The starting design is a 71-residue minibinder that lays its third and fourth helices against a largely helical surface of the DNA repair protein RecO from a Flavobacteriales bacterium.

RecO sequence: MLHRTRAIVLRTIAHGDRSRVMQAYTQESGRRSYFARTGRKGGAAAAAFQPLARVELTAQGAPDRDLHQLREIRVDRPYRRVHADPVRGGVLLFLQELLVRVLREESPDPALFAFLDDALTELDAGPDPVLFPQLFLVQLSRHLGFFPEAPDGVEGRFDLKEGRFLNTAEHSGHAMDEDVGKALAYLLEVPIGGASDMVLPGDLRRRLLDQLLLYYRFHVEGLGELRSPAVLHQVLH

Starting binder: MEKEIEKFMNDDELREIIRQFRYEWVRKLIKFFMKKGKGKNGKKAIIILFYLLFELDGDFDDDDIIKILKR

Predicted starting complex, target first:
Amino acid sequence: MLHRTRAIVLRTIAHGDRSRVMQAYTQESGRRSYFARTGRKGGAAAAAFQPLARVELTAQGAPDRDLHQLREIRVDRPYRRVHADPVRGGVLLFLQELLVRVLREESPDPALFAFLDDALTELDAGPDPVLFPQLFLVQLSRHLGFFPEAPDGVEGRFDLKEGRFLNTAEHSGHAMDEDVGKALAYLLEVPIGGASDMVLPGDLRRRLLDQLLLYYRFHVEGLGELRSPAVLHQVLH
Amino acid sequence: MEKEIEKFMNDDELREIIRQFRYEWVRKLIKFFMKKGKGKNGKKAIIILFYLLFELDGDFDDDDIIKILKR
Repeated sequence: MLHRTRAIVLRTIAHGDRSRVMQAYTQESGRRSYFARTGRKGGAAAAAFQPLARVELTAQGAPDRDLHQLREIRVDRPYRRVHADPVRGGVLLFLQELLVRVLREESPDPALFAFLDDALTELDAGPDPVLFPQLFLVQLSRHLGFFPEAPDGVEGRFDLKEGRFLNTAEHSGHAMDEDVGKALAYLLEVPIGGASDMVLPGDLRRRLLDQLLLYYRFHVEGLGELRSPAVLHQVLH
Repeated sequence: MEKEIEKFMNDDELREIIRQFRYEWVRKLIKFFMKKGKGKNGKKAIIILFYLLFELDGDFDDDDIIKILKR
């Protein structure tokens, strides 16, 4: 049975000289793996296998199979600035590592696919991505089911485990630093493309990223420690 | 893998590894970090970048990468 879908390439795994297994997040089916005979890399086909490439593909296989045969693939929405700008490239690698680990569902989620497509467009076409990783984590958590509860008056003491702001009487071993929690509270109202007016000091940006990733580790089973935040620090600081 | 990369902080070996990456933007990213990566923390960031690119780019298996790093 032949299927056609838009997809975001997550990772490819070479298999000998002429083959690869491509893992993608697809618009029509969620997470899917594809087998492709590609030979050695080059040309337009190689461009379609790049990190987080946005593609349209056709594949063959029964709906209940884990691995489908890739038939055609083309870049659907090419990147213009991500491949020319090392800062955006570093952010892209962070997104790739994160999404490989968190995009696990094998069923369609149109809102999540649209969010990812829009966020990648904002990374490529938008202003300098200084707060992009933090905003992406905040807004992605909505699609993963653990968006932070907005504060009710007191906005500094965000509990990473409970996913909410604590009042003055509550105690926790898992609260964000107060200044980080206040920064988070402001970001809850900001869409992915809306951060251009907000300025945070570099140390605060770094700590917010680290504590948002810790928040993810409480809410995404088996996430582990990401390696790419060390790279992000170097490109964004 | 990280331990093997740490052993090969020789510029000539890194240049050879860089030539094997297929995408120009990946090579530009590595060169950007080589300019910034002079201190201890910068070297660690470059090692992590190579690991991510080898793991996520998918052009080489681990055995091929280890052979390149050990030459």

On binder helix 3, Trp25 hydrogen-bonds to RecO Gln50 and nestles among RecO Pro51, His83, Gly89, Leu92 and Leu93. Helix 4 brings Leu52 and Leu56 alongside RecO Glu97, and Asp59, in the following loop, forms a salt bridge with RecO Arg20. All structures and binding effects here are computed, and would need experiments to confirm them.

Each round mutates the parent sequence, meaning the best design so far. Target residues are marked RecO; all others belong to the binder.

Round 1: What follows from p.Arg15Gln + p.Asp57Trp, when Arg15 in helix 2 has no lasting target contact and the loop residue Asp57 only grazes RecO Thr12?

Prediction: The design ranks higher and becomes the parent sequence. Trp57 rests against RecO Pro51, while Gln15 stays unengaged. An aromatic ring covering a proline plausibly explains the gain, though neither mutation is tested alone.

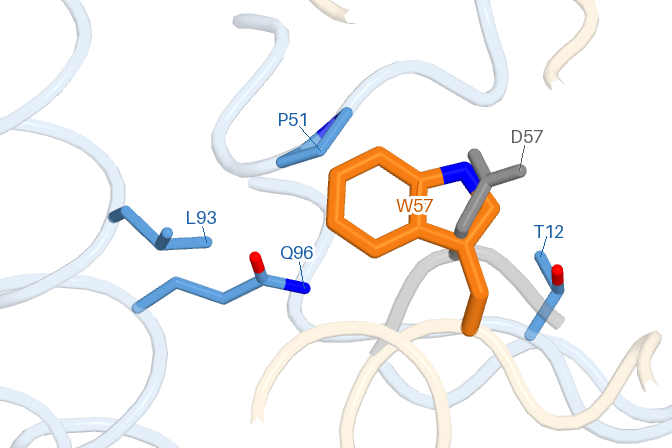
The p.Asp57Trp site, with the old side chain in gray, the new one in orange, and RecO Thr12, Pro51, Leu93 and Gln96 in blue. Each close-up shows one of several predicted models, with close polar atoms joined by dashes; the text follows the consensus of the predictions, so the two can differ.

Round 2: Phe33 in helix 3 lies against RecO Val231, Gln234 and Val235, and Tyr51 in helix 4 against RecO Arg227. How does p.Phe33Leu + p.Tyr51Glu fare?

Prediction: This is a better predicted binder, and both mutations carry forward. Glu51 forms a salt bridge with RecO Arg227. Leu33 only brushes the former partners, but neighboring Phe32 gains RecO Val87 and Val235. The charge pair, the repacking or both may be responsible.

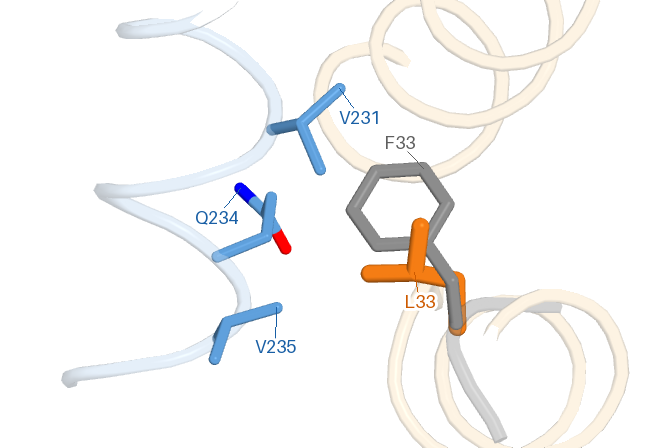
The p.Phe33Leu site beside RecO Val231, Gln234 and Val235.

Round 3: What about p.Lys28Asp + p.Ile48Phe, where Lys28 in helix 3 skims RecO His83, Ala84 and Pro86, and Ile48 in helix 4 leans on RecO Arg227?

Prediction: The ranking is essentially unchanged, so the parent sequence stays. Phe48 extends to RecO Ala230, and Asp28 just grazes RecO Pro86. The extra ring surface seems to add little, unless the charge reversal offsets it.

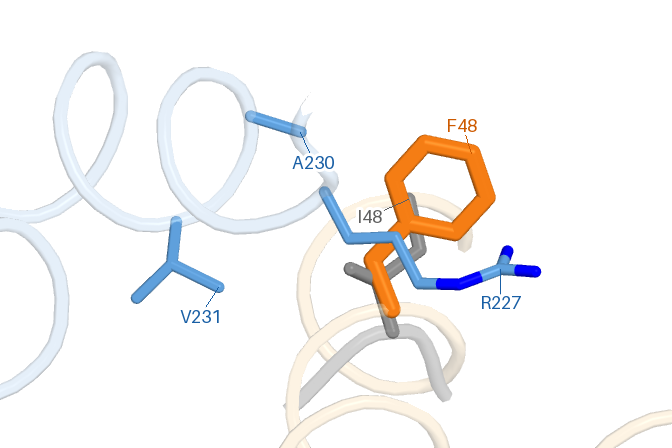
The p.Ile48Phe site with RecO Arg227, Ala230 and Val231.

Round 4: Trp25 hydrogen-bonds to RecO Gln50 from its pocket, while Trp57 covers RecO Pro51 and hydrogen-bonds to RecO Gln96. What does p.Trp25Phe + p.Trp57Tyr do?

Prediction: The predicted effect is negative. Tyr57 preserves both contacts. Phe25 keeps the pocket packing and adds a backbone hydrogen bond with RecO His83, but loses the bond to RecO Gln50. Phenylalanine lacks tryptophan's ring NH, which may account for the drop.

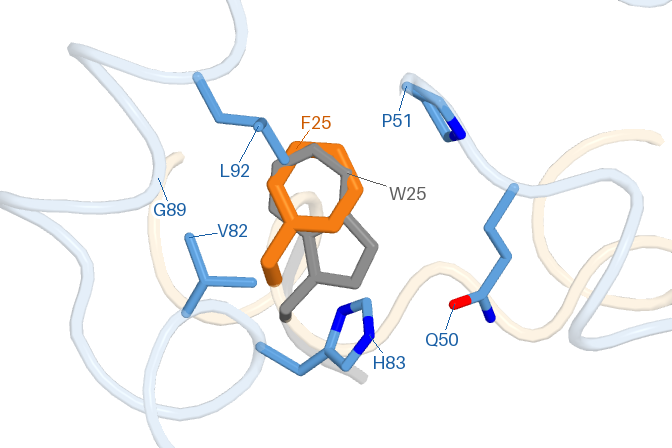
The p.Trp25Phe site among RecO Gln50, Pro51, His83, Gly89 and Leu92.

Round 5: Glu51 pairs with RecO Arg227, and Leu56 sits against RecO Gln96 and Glu97. Where does p.Glu51Asp + p.Leu56Met land?

Prediction: It ranks about level with the parent sequence and is not adopted. Asp51 keeps the salt bridge and Met56 the same neighbors, suggesting that a shorter acid and a flexible hydrophobic chain can do the same jobs.

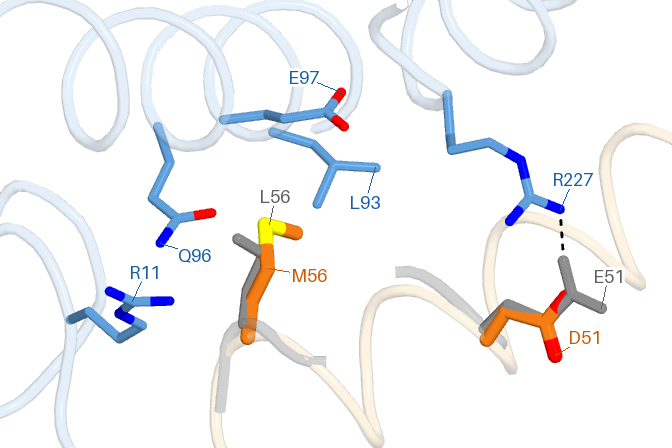
The p.Glu51Asp + p.Leu56Met sites with RecO Gln96, Glu97 and Arg227.

Round 6: In helix 3, Leu29 contacts RecO Pro86 and Gly90, and Lys36 hydrogen-bonds to the backbone of RecO Val235. What comes of p.Leu29Lys + p.Lys36Gln?

Prediction: The variant ranks far lower. It cannot be placed reliably on the target, so there are no new contacts to interpret. Burying a lysine in leucine's nonpolar seat is a likely cost, although replacing Lys36 may also matter.

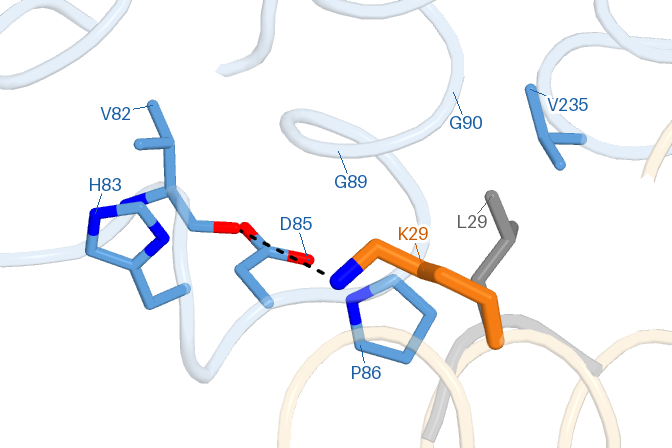
The p.Leu29Lys site with RecO Pro86, Gly89 and Gly90.

Round 7: In helix 4, Gly42 just reaches RecO Gln234, and Leu52 rests on RecO Arg227 and Ser228. How does p.Gly42Leu + p.Leu52Tyr compare?

Prediction: It is a poorer predicted binder. Leu42 remains peripheral. Tyr52 turns toward RecO Leu93 and Glu97, hydrogen-bonding to their backbones and to RecO Gln96, while Glu51 loses its salt bridge. The new bonds apparently fail to repay the disruption around RecO Arg227.

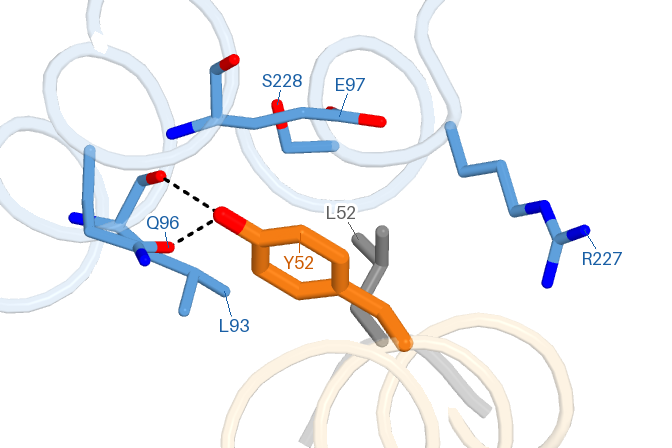
The p.Leu52Tyr site among RecO Leu93, Gln96, Glu97, Arg227 and Ser228.

Round 8: What happens with p.Leu52Lys + p.Glu55Gln, which replaces that same leucine on RecO Arg227 and Ser228, plus a helix 4 glutamate in faint contact with RecO Arg11?

Prediction: The predicted effect is strongly negative. Lys52 forms a salt bridge with RecO Glu97 but also approaches the positive RecO Arg101, while Gln55 stays marginal. Repulsion and the cost of stripping water from lysine may outweigh the new pair.

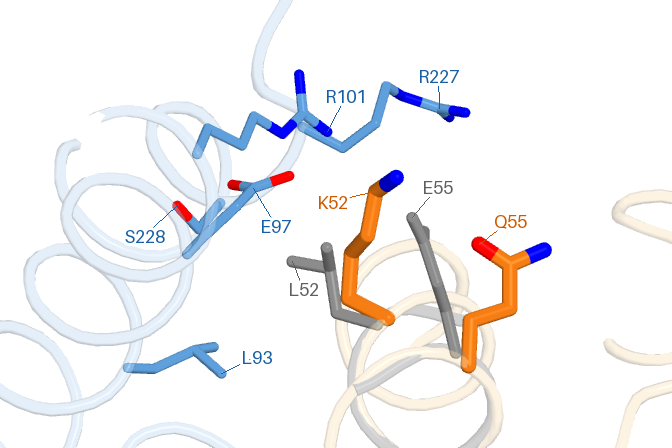
The p.Leu52Lys + p.Glu55Gln sites with RecO Glu97, Arg101 and Arg227.

Round 9: The loop residue Arg22 lies near the similarly charged RecO Arg20, and Ala45 in helix 4 touches RecO Gln234. What is the effect of p.Arg22Tyr + p.Ala45Val?

Prediction: The predicted effect is neutral, and the parent sequence stands. Tyr22 finds no stable partner, while Val45 adds RecO Val231. Relieving the repulsion and enlarging this contact seem to count for little together.

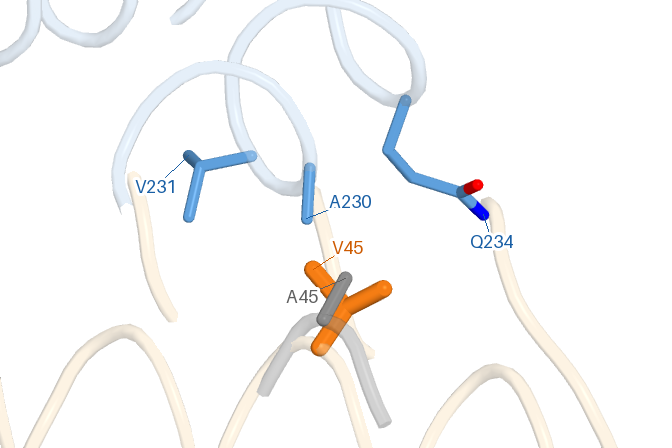
The p.Ala45Val site beside RecO Ala230, Val231 and Gln234.

Round 10: With Lys28 skimming RecO His83, Ala84 and Pro86, and Leu52 seated on RecO Arg227 and Ser228, how does p.Lys28Arg + p.Leu52Lys do?

Prediction: This pair ranks lower. Arg28 settles on RecO Ala84, Lys52 again pairs with RecO Glu97 close to RecO Arg101, and Asp59 loses its salt bridge. Setbacks with different companion mutations suggest that lysine suits position 52 poorly.

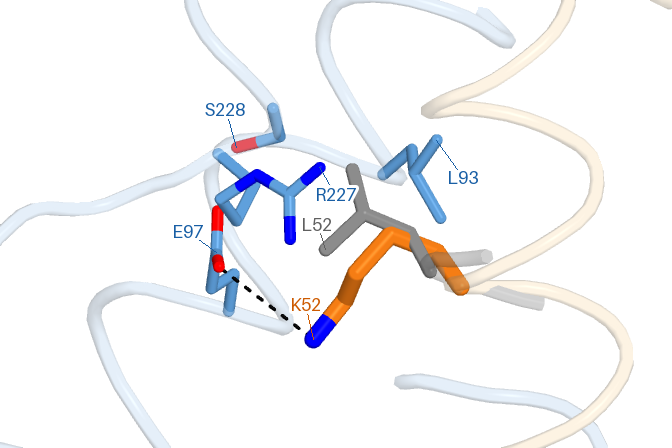
The p.Leu52Lys site with RecO Leu93, Glu97, Arg227 and Ser228.

Round 11: In the binder's loops, Phe21 has no consistent target contact and Gly58 lightly brushes RecO Thr12 and Ala14. What does p.Phe21Leu + p.Gly58Pro bring?

Prediction: The result is a far better predicted binder and the new parent sequence. Pro58 sits against RecO Thr12, while Leu21 remains unengaged. Trp25 and Leu53 regain RecO Leu93, and the Glu55 backbone hydrogen-bonds to RecO Arg11. Proline may stiffen the loop in a useful shape, though Leu21 could contribute through the binder's own fold.

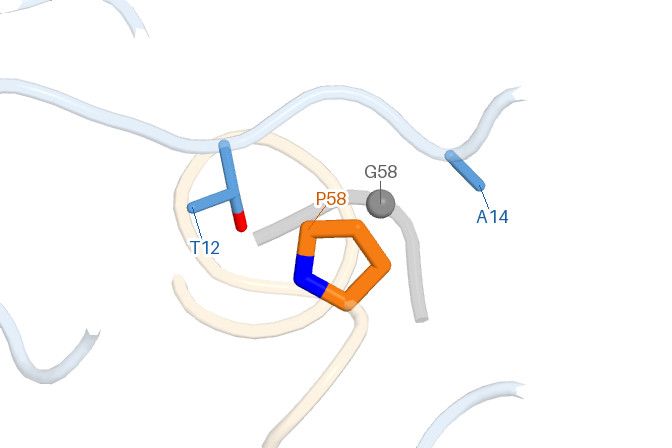
The p.Gly58Pro site next to RecO Thr12 and Ala14.

Round 12: Phe32 in helix 3 spans RecO Pro86, Val87 and Val235. Leu56 now contacts RecO Arg11, Gln96, Glu97 and Val100, with a backbone hydrogen bond to RecO Thr12. How does p.Phe32Glu + p.Leu56Phe turn out?

Prediction: The design ranks lower. Phe56 keeps leucine's partners, but Glu32 retains only RecO Pro86, and Pro58 slips off RecO Thr12. An acid is probably poor cover for the valines, and the bulkier Phe56 may disturb its neighbors.

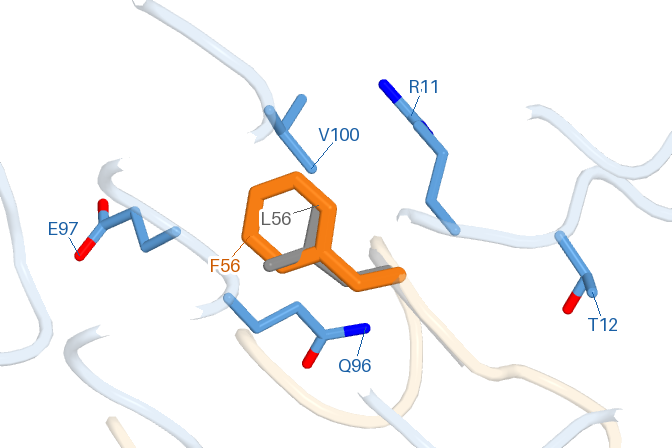
The p.Leu56Phe site among RecO Arg11, Thr12, Gln96, Glu97 and Val100.

Round 13: Trp25 bonds to RecO Gln50 amid RecO Pro51, His83, Gly89 and Leu93, while Lys28 still skims the surface around RecO Ala84. What follows from p.Trp25Phe + p.Lys28Arg?

Prediction: A much poorer predicted binder emerges, in a shifted position. Phe25 keeps only RecO His83 and Gly89. Arg28 meets RecO Ala84 and hydrogen-bonds to the RecO His83 backbone. As in round 4, the smaller ring seems unable to stand in for tryptophan, though Arg28 may share the blame.

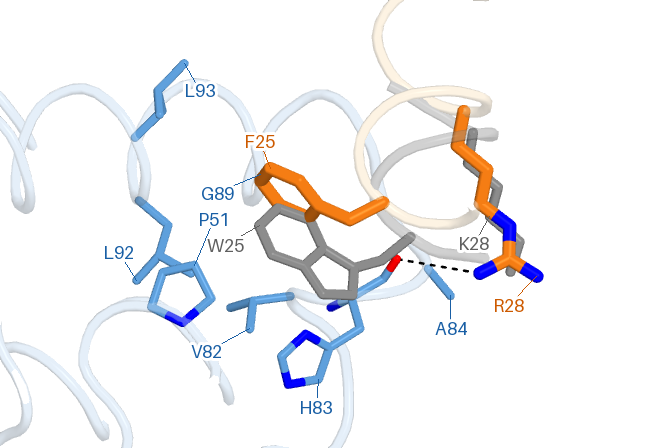
The p.Trp25Phe + p.Lys28Arg sites with RecO Pro51, His83, Ala84 and Gly89.

Round 14: Leu33 rests on RecO Val231, and Asn41 in helix 4 scarcely reaches RecO Gln234. Where does p.Leu33Lys + p.Asn41Tyr rank?

Prediction: It ranks far lower, with no dependable bound arrangement to inspect. As in round 6, a charge on the hydrophobic face of helix 3 is a plausible cause, but the role of Tyr41 is unresolved.

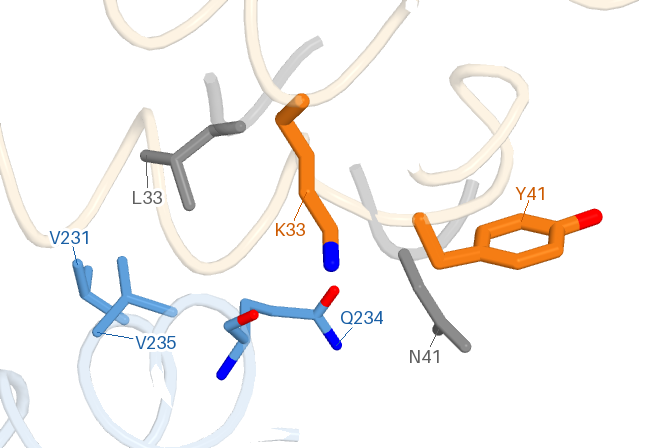
The p.Leu33Lys + p.Asn41Tyr variant overlaid on the parent's pose, beside RecO Val231, Gln234 and Val235.

Round 15: Arg22 now lacks a steady partner, and Leu56 lies among RecO Arg11, Gln96, Glu97 and Val100. What does p.Arg22His + p.Leu56Phe do?

Prediction: The predicted effect is sharply negative. His22 only grazes RecO Lys41. Phe56 gains a hydrogen bond from its backbone to RecO Thr12 but loses RecO Val100, and Trp25 and Leu53 part from RecO Leu93. Leu53 loses that contact in both Phe56 variants, hinting that the ring unsettles nearby packing, though neither isolates it.

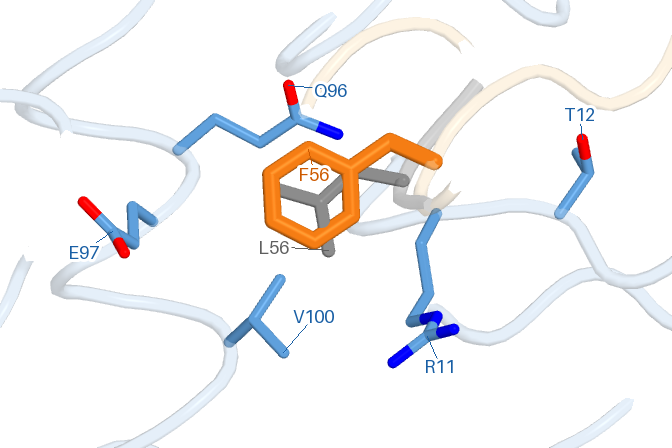
The p.Leu56Phe site with RecO Arg11, Thr12 and Val100.

Round 16: Trp25 fills its pocket beside RecO Gln50, and Asp59 pairs with RecO Arg20. How does p.Trp25Gln + p.Asp59Tyr fare?

Prediction: This variant ranks far lower, and the binder moves on the target. Gln25 touches and hydrogen-bonds to RecO His83 alone, while Tyr59 lies against RecO Arg20 without a salt bridge. Both the underfilled pocket and the missing charge pair probably hurt.

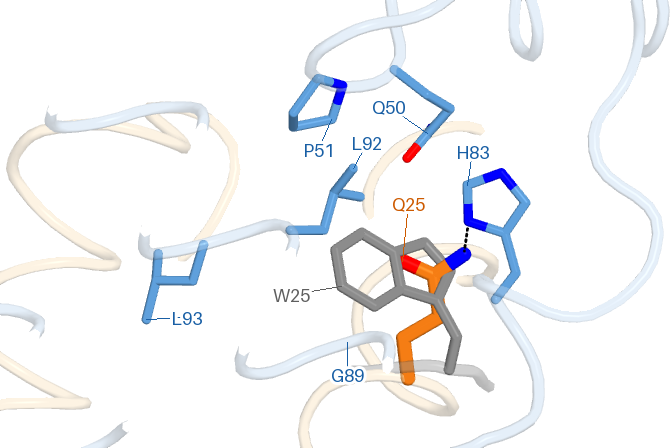
The p.Trp25Gln site among RecO Gln50, Pro51, His83 and Leu93.

Round 17: Phe32 covers RecO Pro86, Val87 and Val235, while Lys36 makes glancing contact with RecO Gln234, Val235 and His237. What comes of p.Phe32Lys + p.Lys36Glu?

Prediction: It is a far poorer predicted binder. Lys32 reaches the same residues, the Glu36 backbone hydrogen-bonds to RecO His237, and Leu56 loses RecO Val100. These contacts hardly explain so large a drop. Together with round 12, it suggests that this nonpolar patch disfavors either charge, though the reversal at position 36 could also contribute.

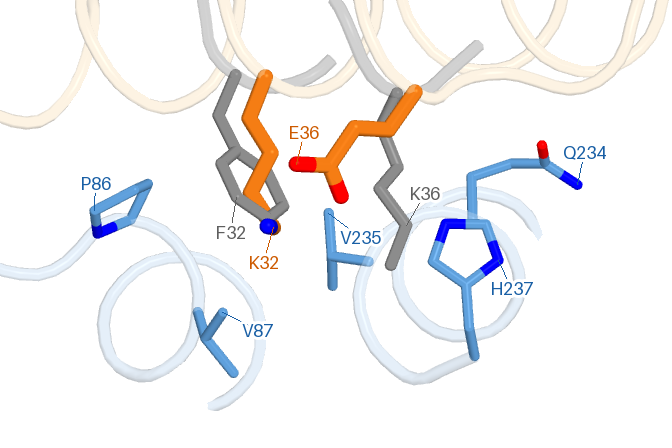
The p.Phe32Lys + p.Lys36Glu sites with RecO Pro86, Val87, Val235 and His237.

The best design overall is the parent sequence from round 11, carrying p.Arg15Gln + p.Phe21Leu + p.Phe33Leu + p.Tyr51Glu + p.Asp57Trp + p.Gly58Pro. It ranks far higher than the start, with a confidently predicted interface.

Final binder: MEKEIEKFMNDDELQEIIRQLRYEWVRKLIKFLMKKGKGKNGKKAIIILFELLFELWPDFDDDDIIKILKR

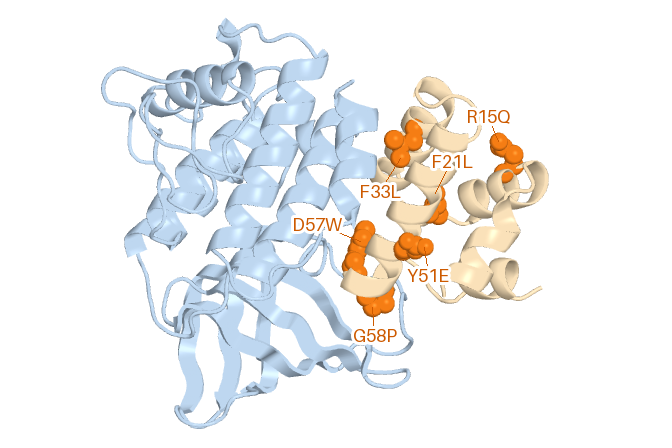
The whole final complex, with RecO in pale blue, the binder in pale orange, and side chains that differ from the start as orange spheres.

Against RecO, the predictions favor a hydrophobic center with well-placed acids around it, although paired mutations leave each residue's share an inference. Helix 3 wants tryptophan at position 25, to fill the pocket and hydrogen-bond to RecO Gln50. Nonpolar Leu29, Phe32 and Leu33 then cover the patch formed by RecO Pro86, Val87, Val231 and Val235.

On helix 4, the predictions favor leucine at 52, leucine or methionine at 56, and either acid at 51 facing RecO Arg227. The following loop does best with Trp57 on RecO Pro51, Pro58 on RecO Thr12 and Asp59 paired with RecO Arg20.

They argue against smaller residues at 25, charges at 29, 32, 33 or 52, and aromatic rings at 52 or 56. On this surface, a new hydrogen bond or salt bridge is unlikely to improve predicted binding if it displaces a hydrophobic side chain that already fits.